# Designing a minibinder for a Pezizales membrane protein

The target is a Pezizales member of the family called membrane-associated proteins in eicosanoid and glutathione metabolism.

Target sequence: MTLSSIPHEFSYALAGLFATALVGQYHSVLVGSARKAAKVPYPNAYASAEDASKDKEKFRFNCAQRAHSNYLENLSVVLPAFLASTIHYPTVSSSLLGLWLAARVVYTHGYIGSEHNSTGRGRYKGIFFHFAQFGLIITAGMSAWKLYSTGI

Starting binder: LYAAAISTLKSLVKSLKAEGDPIFKPLINNLKGAVGAVKILLAEAGGSFDDPDADDDDKYMSNKDAKKRGKKMLKMFKKMDQ

In silico complex, binder last:
């Protein structure tokens, strides 16, 4: 099989995977920038809660770092669900991944913009990522069932 | 961004309804709930989306019930978000 035998609608799936990698890099850049501003040394993943309560930049760094780890945690669910979904539903799964990625950017941007010493509640601006994530899980189950029941 | 998300979700619902296969019903209802949820987030951000309820279909969850479900799910997601 050559790349020319792959249906065109899978190009959106490849674009979605590429965008997933770009959003990952976006998080890495934001954490690095926030770490520099907060002067938090390696190997510390976070500033202490006490230090962050006294220093807005350390608080913002903790928000950026938590948003980054939260992205990776949820990606471990989204990526397998997306790959399974796209077997039978490439257009639907690609749209849901796109919505998920957009919501993740809003989530992270909102997290970093949270009021100092809040619970990081600015992240809730992007909380709708959960709908796209559940949509991908449902669609993955539908894709698996379709293959099992029809053999196609 | 919220308005674009609403438009994309509505387009997905329309496309899935056109398929007519009842296997899509749970996904359609979930996506209708998501539209309701994003409208709430947009309103909290000071925006609006002009969207009449003319698109309701007896086969699927009403837009009114979808908005109620979307509101409940937003509250749940805020509580469970790690």
């Amino acid at each position: 099989m050559t790349l020319s035998s792959i249906p065109h609608e899978f190009s959106y799936a490849l674009a979605g995977l590429f965008a997933t990698a770009l959003v990952g890099q976006y998080h890495s850049v934001l954490v690095g920038s926030a770490r520099k501003a907060a002067k938090v040394p390696y190997p510390n993943a976070y500033a202490s809660a006490e230090d962050a309560s006294k220093d807005k930049e350390k608080f913002r760094f903790n928000c950026a770092q938590r948003a980054h780890s939260n992205y990776l945690e949820n990606l471990s669910v989204v990526l397998p669900a997306f790959l399974a979904s796209t077997i039978h539903y490439p257009t639907v799964s690609s749209s849901l991944l796109g919505l998920w990625l957009a919501a993740r950017v809003v989530y992270t941007h909102g997290y970093i913009g949270s009021e100092h010493n809040s619970t990081g509640r600015g992240r809730y601006k992007g909380i709708f990522f959960h709908f796209a994530q559940f949509g991908l899980i449902i669609t993955a189950g539908m894709s698996a069932w379709k293959l099992y029941s029809t053999g196609i | 961004l919220y308005a674009a998300a609403i438009s994309t979700l509505k387009s997905l619902v329309k496309s899935l309804k056109a398929e007519g296969d009842p296997i899509f019903k749970p996904l359609i209802n979930n996506l209708k709930g998501a539209v309701g949820a994003v409208k709430i987030l947009l309103a909290e951000a000071g925006g609006s989306f002009d969207d009449p309820d003319a698109d309701d279909d007896d086969k699927y969850m009403s837009n009114k019930d979808a908005k109620k479900r979307g509101k409940k799910m937003l509250k749940m997601f805020k509580k469970m978000d790690q």

None of these binders has been made or tested, so every structure and binding outcome is a prediction.

## The binder's N-terminus and second and third helices

Q: After L1M+R69M, does the binder hold the target more or less avidly?

A: More avidly, the prediction suggests, and this variant replaces the starting binder as the baseline. At the N-terminus, M1 keeps leucine's contact with target V106 and also reaches A102. Position 69, in helix 3, has no steady target contact before or after. The flexible M1 is the likelier contributor, though neither change is tried alone.

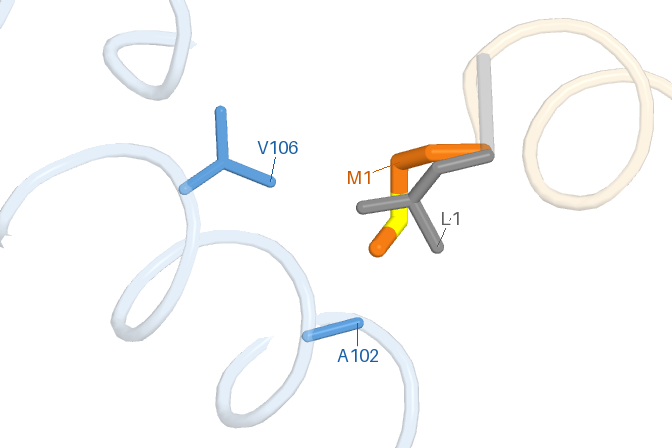
L1M beside target A102 and V106, with the old side chain gray, the new one orange and target residues blue. Each close-up shows one of several predicted models, with close polar atoms joined by dashes; the description keeps to bonds found in a majority of the models.

Q: What does L41D+K78I do to affinity?

A: It sharply reduces predicted affinity, so the baseline stays. No reliable bound arrangement emerges. In the baseline, L41 of helix 2 rests against target F128, while K78 of helix 3 lies against target Y124 and makes a backbone hydrogen bond with it. Putting charged aspartate beside the F128 ring is plausibly costly, but either change could be responsible.

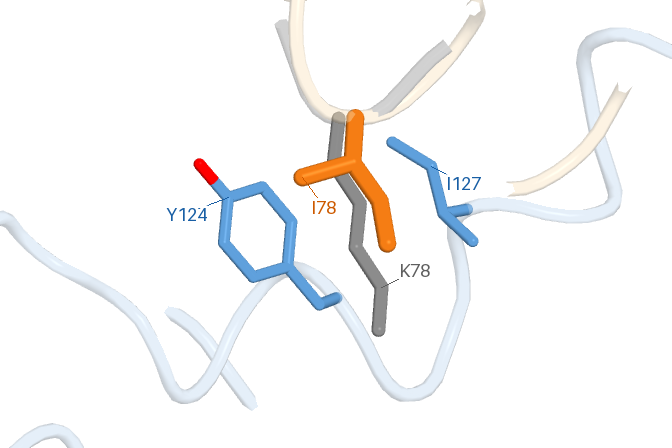
K78I with target Y124 and I127.

Q: Evaluate N30F: better binder, worse binder, or equivalent?

A: A far better binder, as modelled, and N30F joins the baseline. Asparagine in helix 2 meets only target I138, whereas phenylalanine spreads across F131, F134, G135 and I138. Glycine has no side chain, so target G135 probably leaves a hollow among nonpolar neighbours that the ring can fill. Binder K78 also gains contact with target I127.

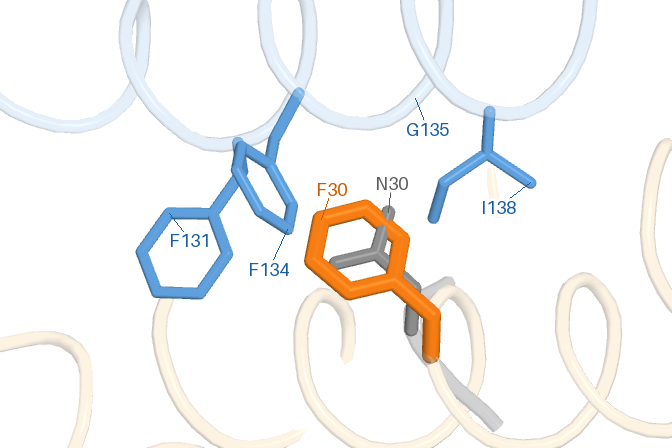
N30F with target F131, F134, G135 and I138.

Q: With A34S+L74E, is binding more or less avid?

A: Much less avid, by prediction, and neither change is kept. Binder A34 and L74 approach target F131 from helices 2 and 3. The variant yields no trustworthy placement, so its contacts are unknown, but a hydroxyl and a carboxylate presumably make poor company for that nonpolar ring.

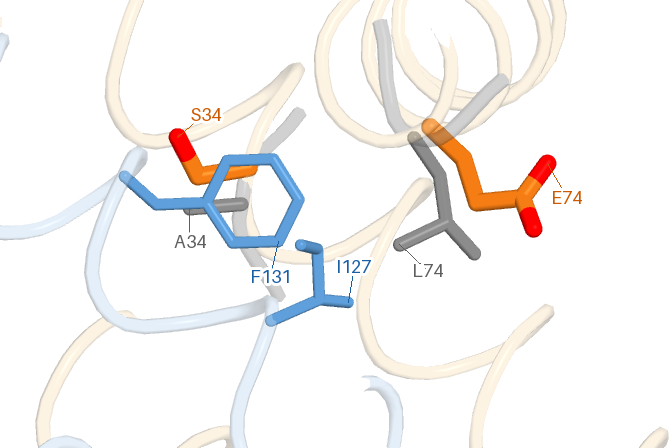
A34S+L74E with target I127 and F131.

Q: Please excuse the basic question, but what does A45D+K78I do to affinity?

A: It leaves computed affinity about the same, and the baseline stands. Position 45 in helix 2 goes from no steady contact to a salt bridge with target K125. I78 still touches target Y124 and I127 but lacks the backbone hydrogen bond. The effects may cancel or both be small. This also points to L41D as the likelier problem in L41D+K78I.

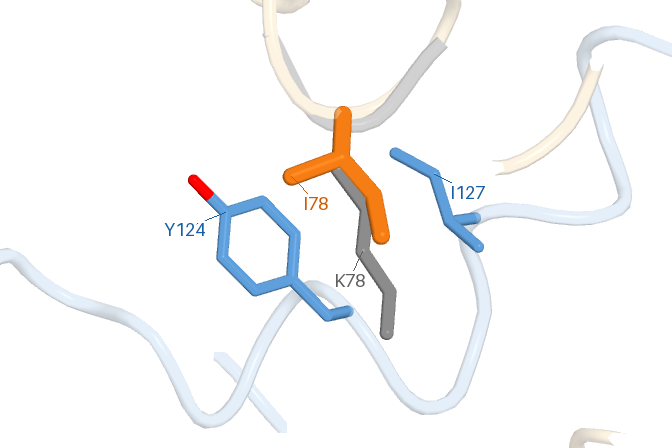
K78I beside target Y124 and I127.

## The binder's first and second helices

Q: After L27Q+A34E, does the binder bind more or less avidly?

A: Far less avidly, it seems from the model, so both changes are dropped. In helix 2, Q27 retains leucine's contacts with target I138 and M142, and E34 still meets target F131, but polar groups now face nonpolar surface. Binder F30 loses target F131 and G135, and binder V38 shifts from target F128 to F131, suggesting a disturbed fit along the helix.

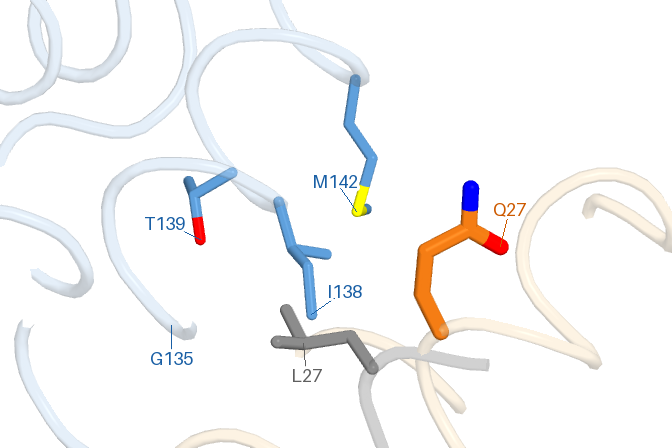
L27Q with target G135, I138, T139 and M142.

Q: Is L16V a better binder, a worse one, or equivalent?

A: It is predicted to be far worse, and L16 stays. Leucine in helix 1 only grazes target V92, while valine makes fuller contact, so the contacts do not explain the loss. One possibility is that valine, which branches close to the backbone, destabilizes the helix.

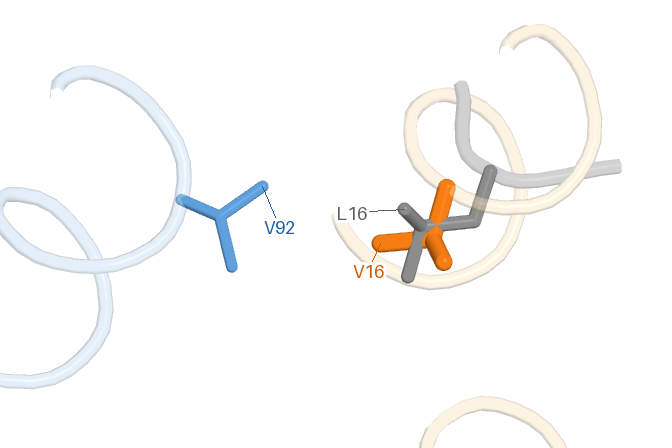
L16V with target V92.

Q: How does L9F+A34E affect affinity?

A: Expected affinity falls steeply, and the variant is set aside. Position 9 in helix 1 trades target L99 for L96, F128 and F131, while E34 puts a charge against F131. Binder L12 and L16 now reach target M142, M1 loses target V106, and Y2 loses its hydrogen bond to target K125. Helix 1 appears displaced, whether by the bulk, the charge or both.

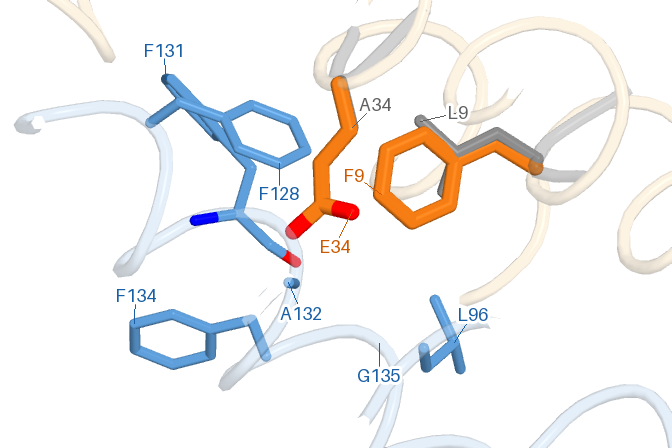
L9F+A34E with target L96, F128, F131 and nearby residues, the old binder laid onto the new pose.

Q: Does A5L+F30L make binding more or less avid?

A: Less avid, as computed, so the baseline holds. Position 5 in helix 1 touches target F128 either way. L30 keeps target F131 and F134 but gives up G135 and I138, and binder L27 slips from target I138 and M142 to G135. Leucine seems to cover this patch less fully than phenylalanine, although A5L may share the blame.

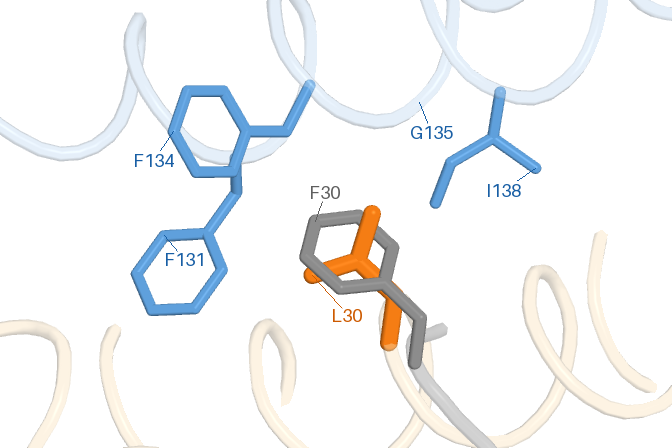
F30L with target F131, F134, G135 and I138.

Q: Evaluate L9V+F30D: better, worse, or equivalent?

A: Far worse in predicted binding, and neither change carries forward. V9 preserves the contact with target L99, but D30 merely brushes the target patch from F131 to I138 that phenylalanine covers. Binder T8 and L12 also lose target L99 and S95, respectively. A short, charged side chain probably cannot substitute for the ring, though V9 may add to the cost.

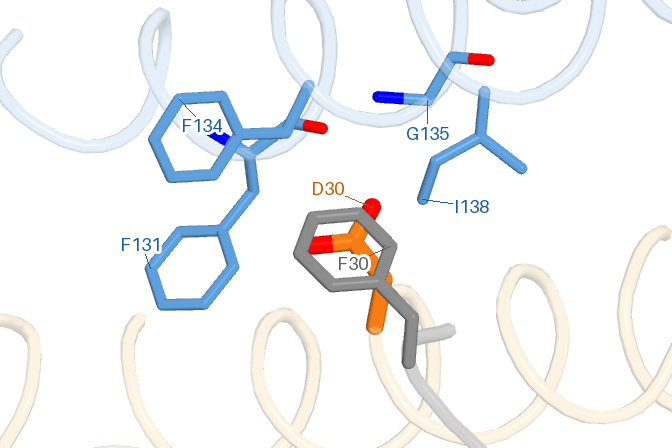
F30D with target F131, F134, G135 and I138.

## Around target F128 and F131

Q: What does Y2I do to affinity for the target?

A: It reduces modelled affinity, so Y2 remains. At the start of helix 1, tyrosine leans on target F128 and hydrogen bonds to the backbone of target K125. Isoleucine scarcely reaches either, and binder T8 loses target L99. The missing ring and hydroxyl may both matter.

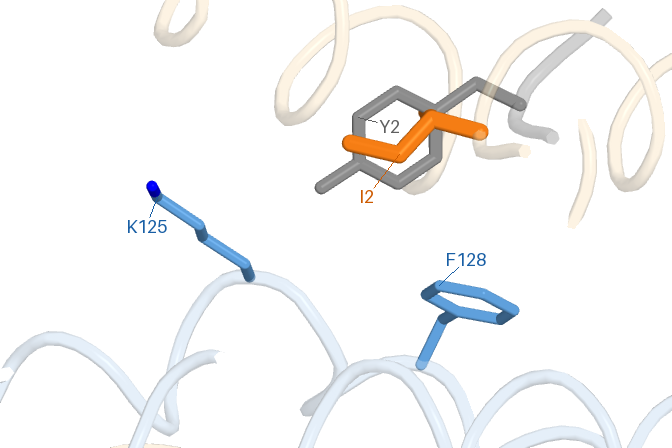
Y2I with target K125 and F128.

Q: After F77H, is the target bound more or less avidly?

A: Much less avidly, the prediction says, and F77 is retained. This helix 3 position keeps target H130 and F131 and adds F134, yet binder L74 loses target F131, V38 moves from target F128 to F131, and T8 loses target L99. Histidine's more polar ring likely suits this aromatic cluster poorly, even while touching it.

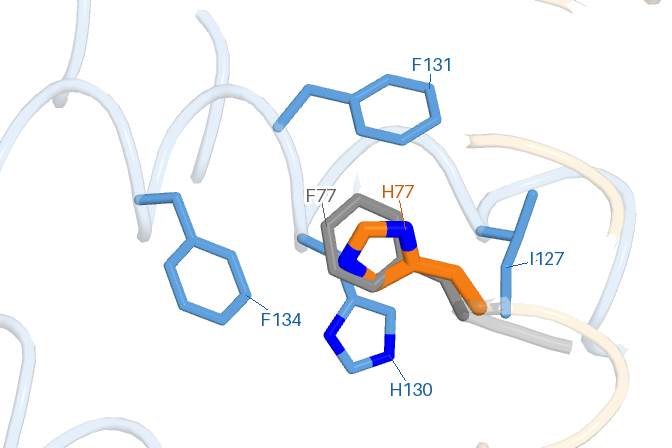
F77H with target I127, H130, F131 and F134.

Q: Does A34M+F49Y give a better, worse, or equivalent binder?

A: A worse one by computation, leaving the baseline unchanged. M34 keeps alanine's contact with target F131 and extends to A132, while binder L12 loses target L96. Loop position 49 has no lasting target contact in either form. Methionine is nonpolar but may crowd a closely fitting spot; an indirect effect of F49Y remains possible.

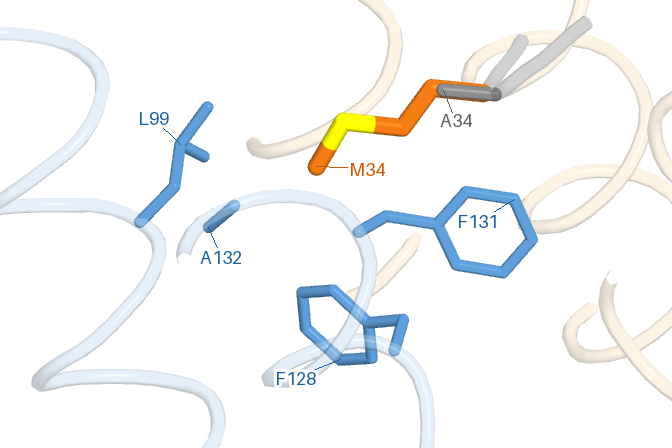
A34M with target L99, F128, F131 and A132.

Q: What happens to affinity with Y2F+A34R?

A: It is predicted to drop greatly, and both changes are discarded. The model finds no dependable way to seat the variant. F2 lacks the hydroxyl that can bond to the backbone of target K125, and R34 brings length and charge where alanine meets target F131. Either could hurt.

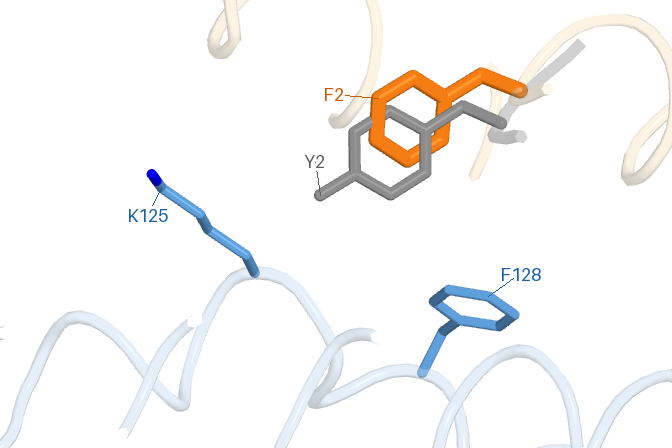
Y2F with target K125 and F128, the variant laid onto the earlier design's pose.

## The target's stretch from Y89 to V106

Q: With L12R, does the binder bind more or less avidly?

A: Apparently neither; predicted binding looks about the same, and the baseline keeps L12. Leucine in helix 1 contacts target V92, S95 and L96, while arginine contacts T91, V92 and S95. Binder L27 also gains target T139. Arginine's hydrocarbon stem may stand in for leucine on this partly polar surface.

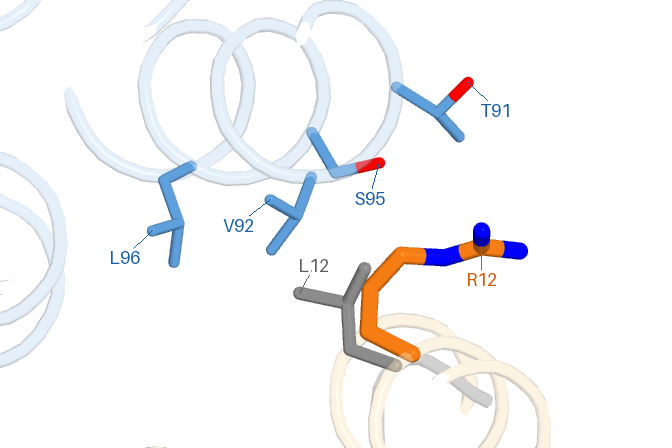
L12R with target T91, V92, S95 and L96.

Q: Evaluate F24N+G33I: better binder, worse binder, or equivalent?

A: A better binder, as predicted, and both helix 2 changes enter the baseline. N24 replaces phenylalanine's packing against target Y89 with a hydrogen bond and still touches M142. I33 lightly brushes target F131, where glycine has no steady contact, and binder D21 gains a salt bridge to target K146. The new polar pairings may help, as may removing a glycine from a helix, but their shares cannot be separated.

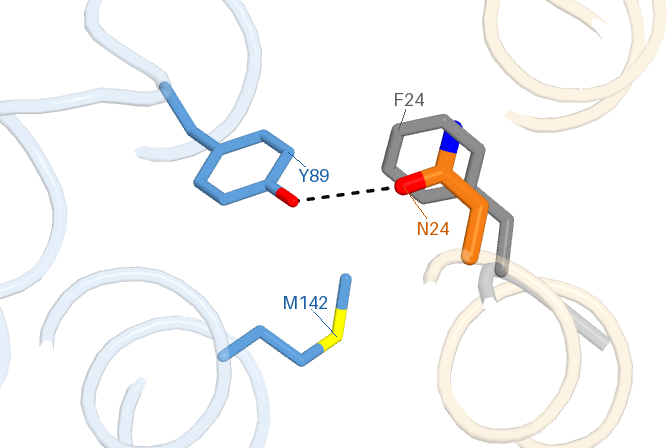
F24N with target Y89 and M142.

Q: What does M1Y do to affinity?

A: It lowers expected affinity, so M1 stays. Methionine reaches target A102, V106 and F128 from the N-terminus, whereas tyrosine meets only V106. The rigid ring probably adapts less well to this surface. The distant salt bridge between binder D21 and target K146 also disappears.

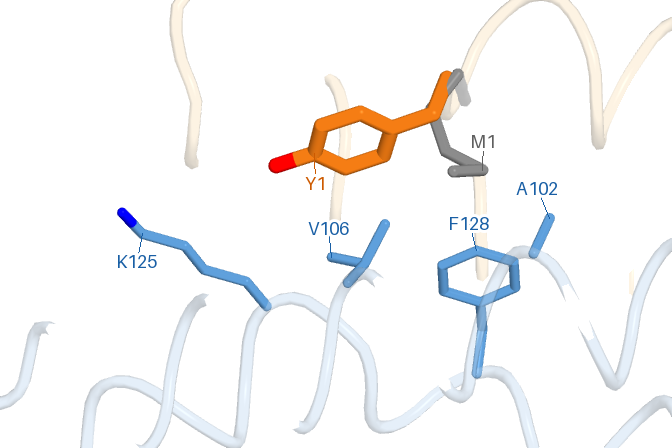
M1Y with target A102, V106, K125 and F128.

## The whole interface

The best design carries L1M+F24N+N30F+G33I+R69M and is predicted to bind far better than the starting binder, with a confidently modelled interface.

Final binder: MYAAAISTLKSLVKSLKAEGDPINKPLINFLKIAVGAVKILLAEAGGSFDDPDADDDDKYMSNKDAKKMGKKMLKMFKKMDQ

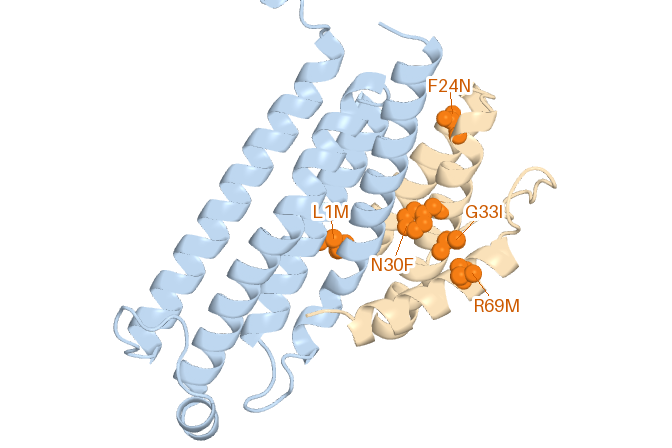
The final complex, with the target pale blue, the binder pale orange and side chains that differ from the start as orange spheres.

The predictions favor a nonpolar face against the target's stretch from F128 to M142. Phenylalanine at binder positions 30 and 77 has the clearest support, since each is examined through a single change. Around them, small A34 and leucines at 9, 27, 41 and 74 appear preferred, though that evidence comes from paired changes. Toward the binder's N-terminus, the predictions favor flexible M1, hydrogen-bonding aromatic Y2, and leucine over valine at 16.

Polar groups seem to fit where they have partners: binder N24 with target Y89, binder D21 with target K146, and the unvaried binder D81 with target Y107, R123 and H130. Position 12 tolerates arginine. What the predictions discourage is charge or polarity against target F128 and F131, extra bulk at binder position 34, and changes that add a local contact while unseating the rest of the interface.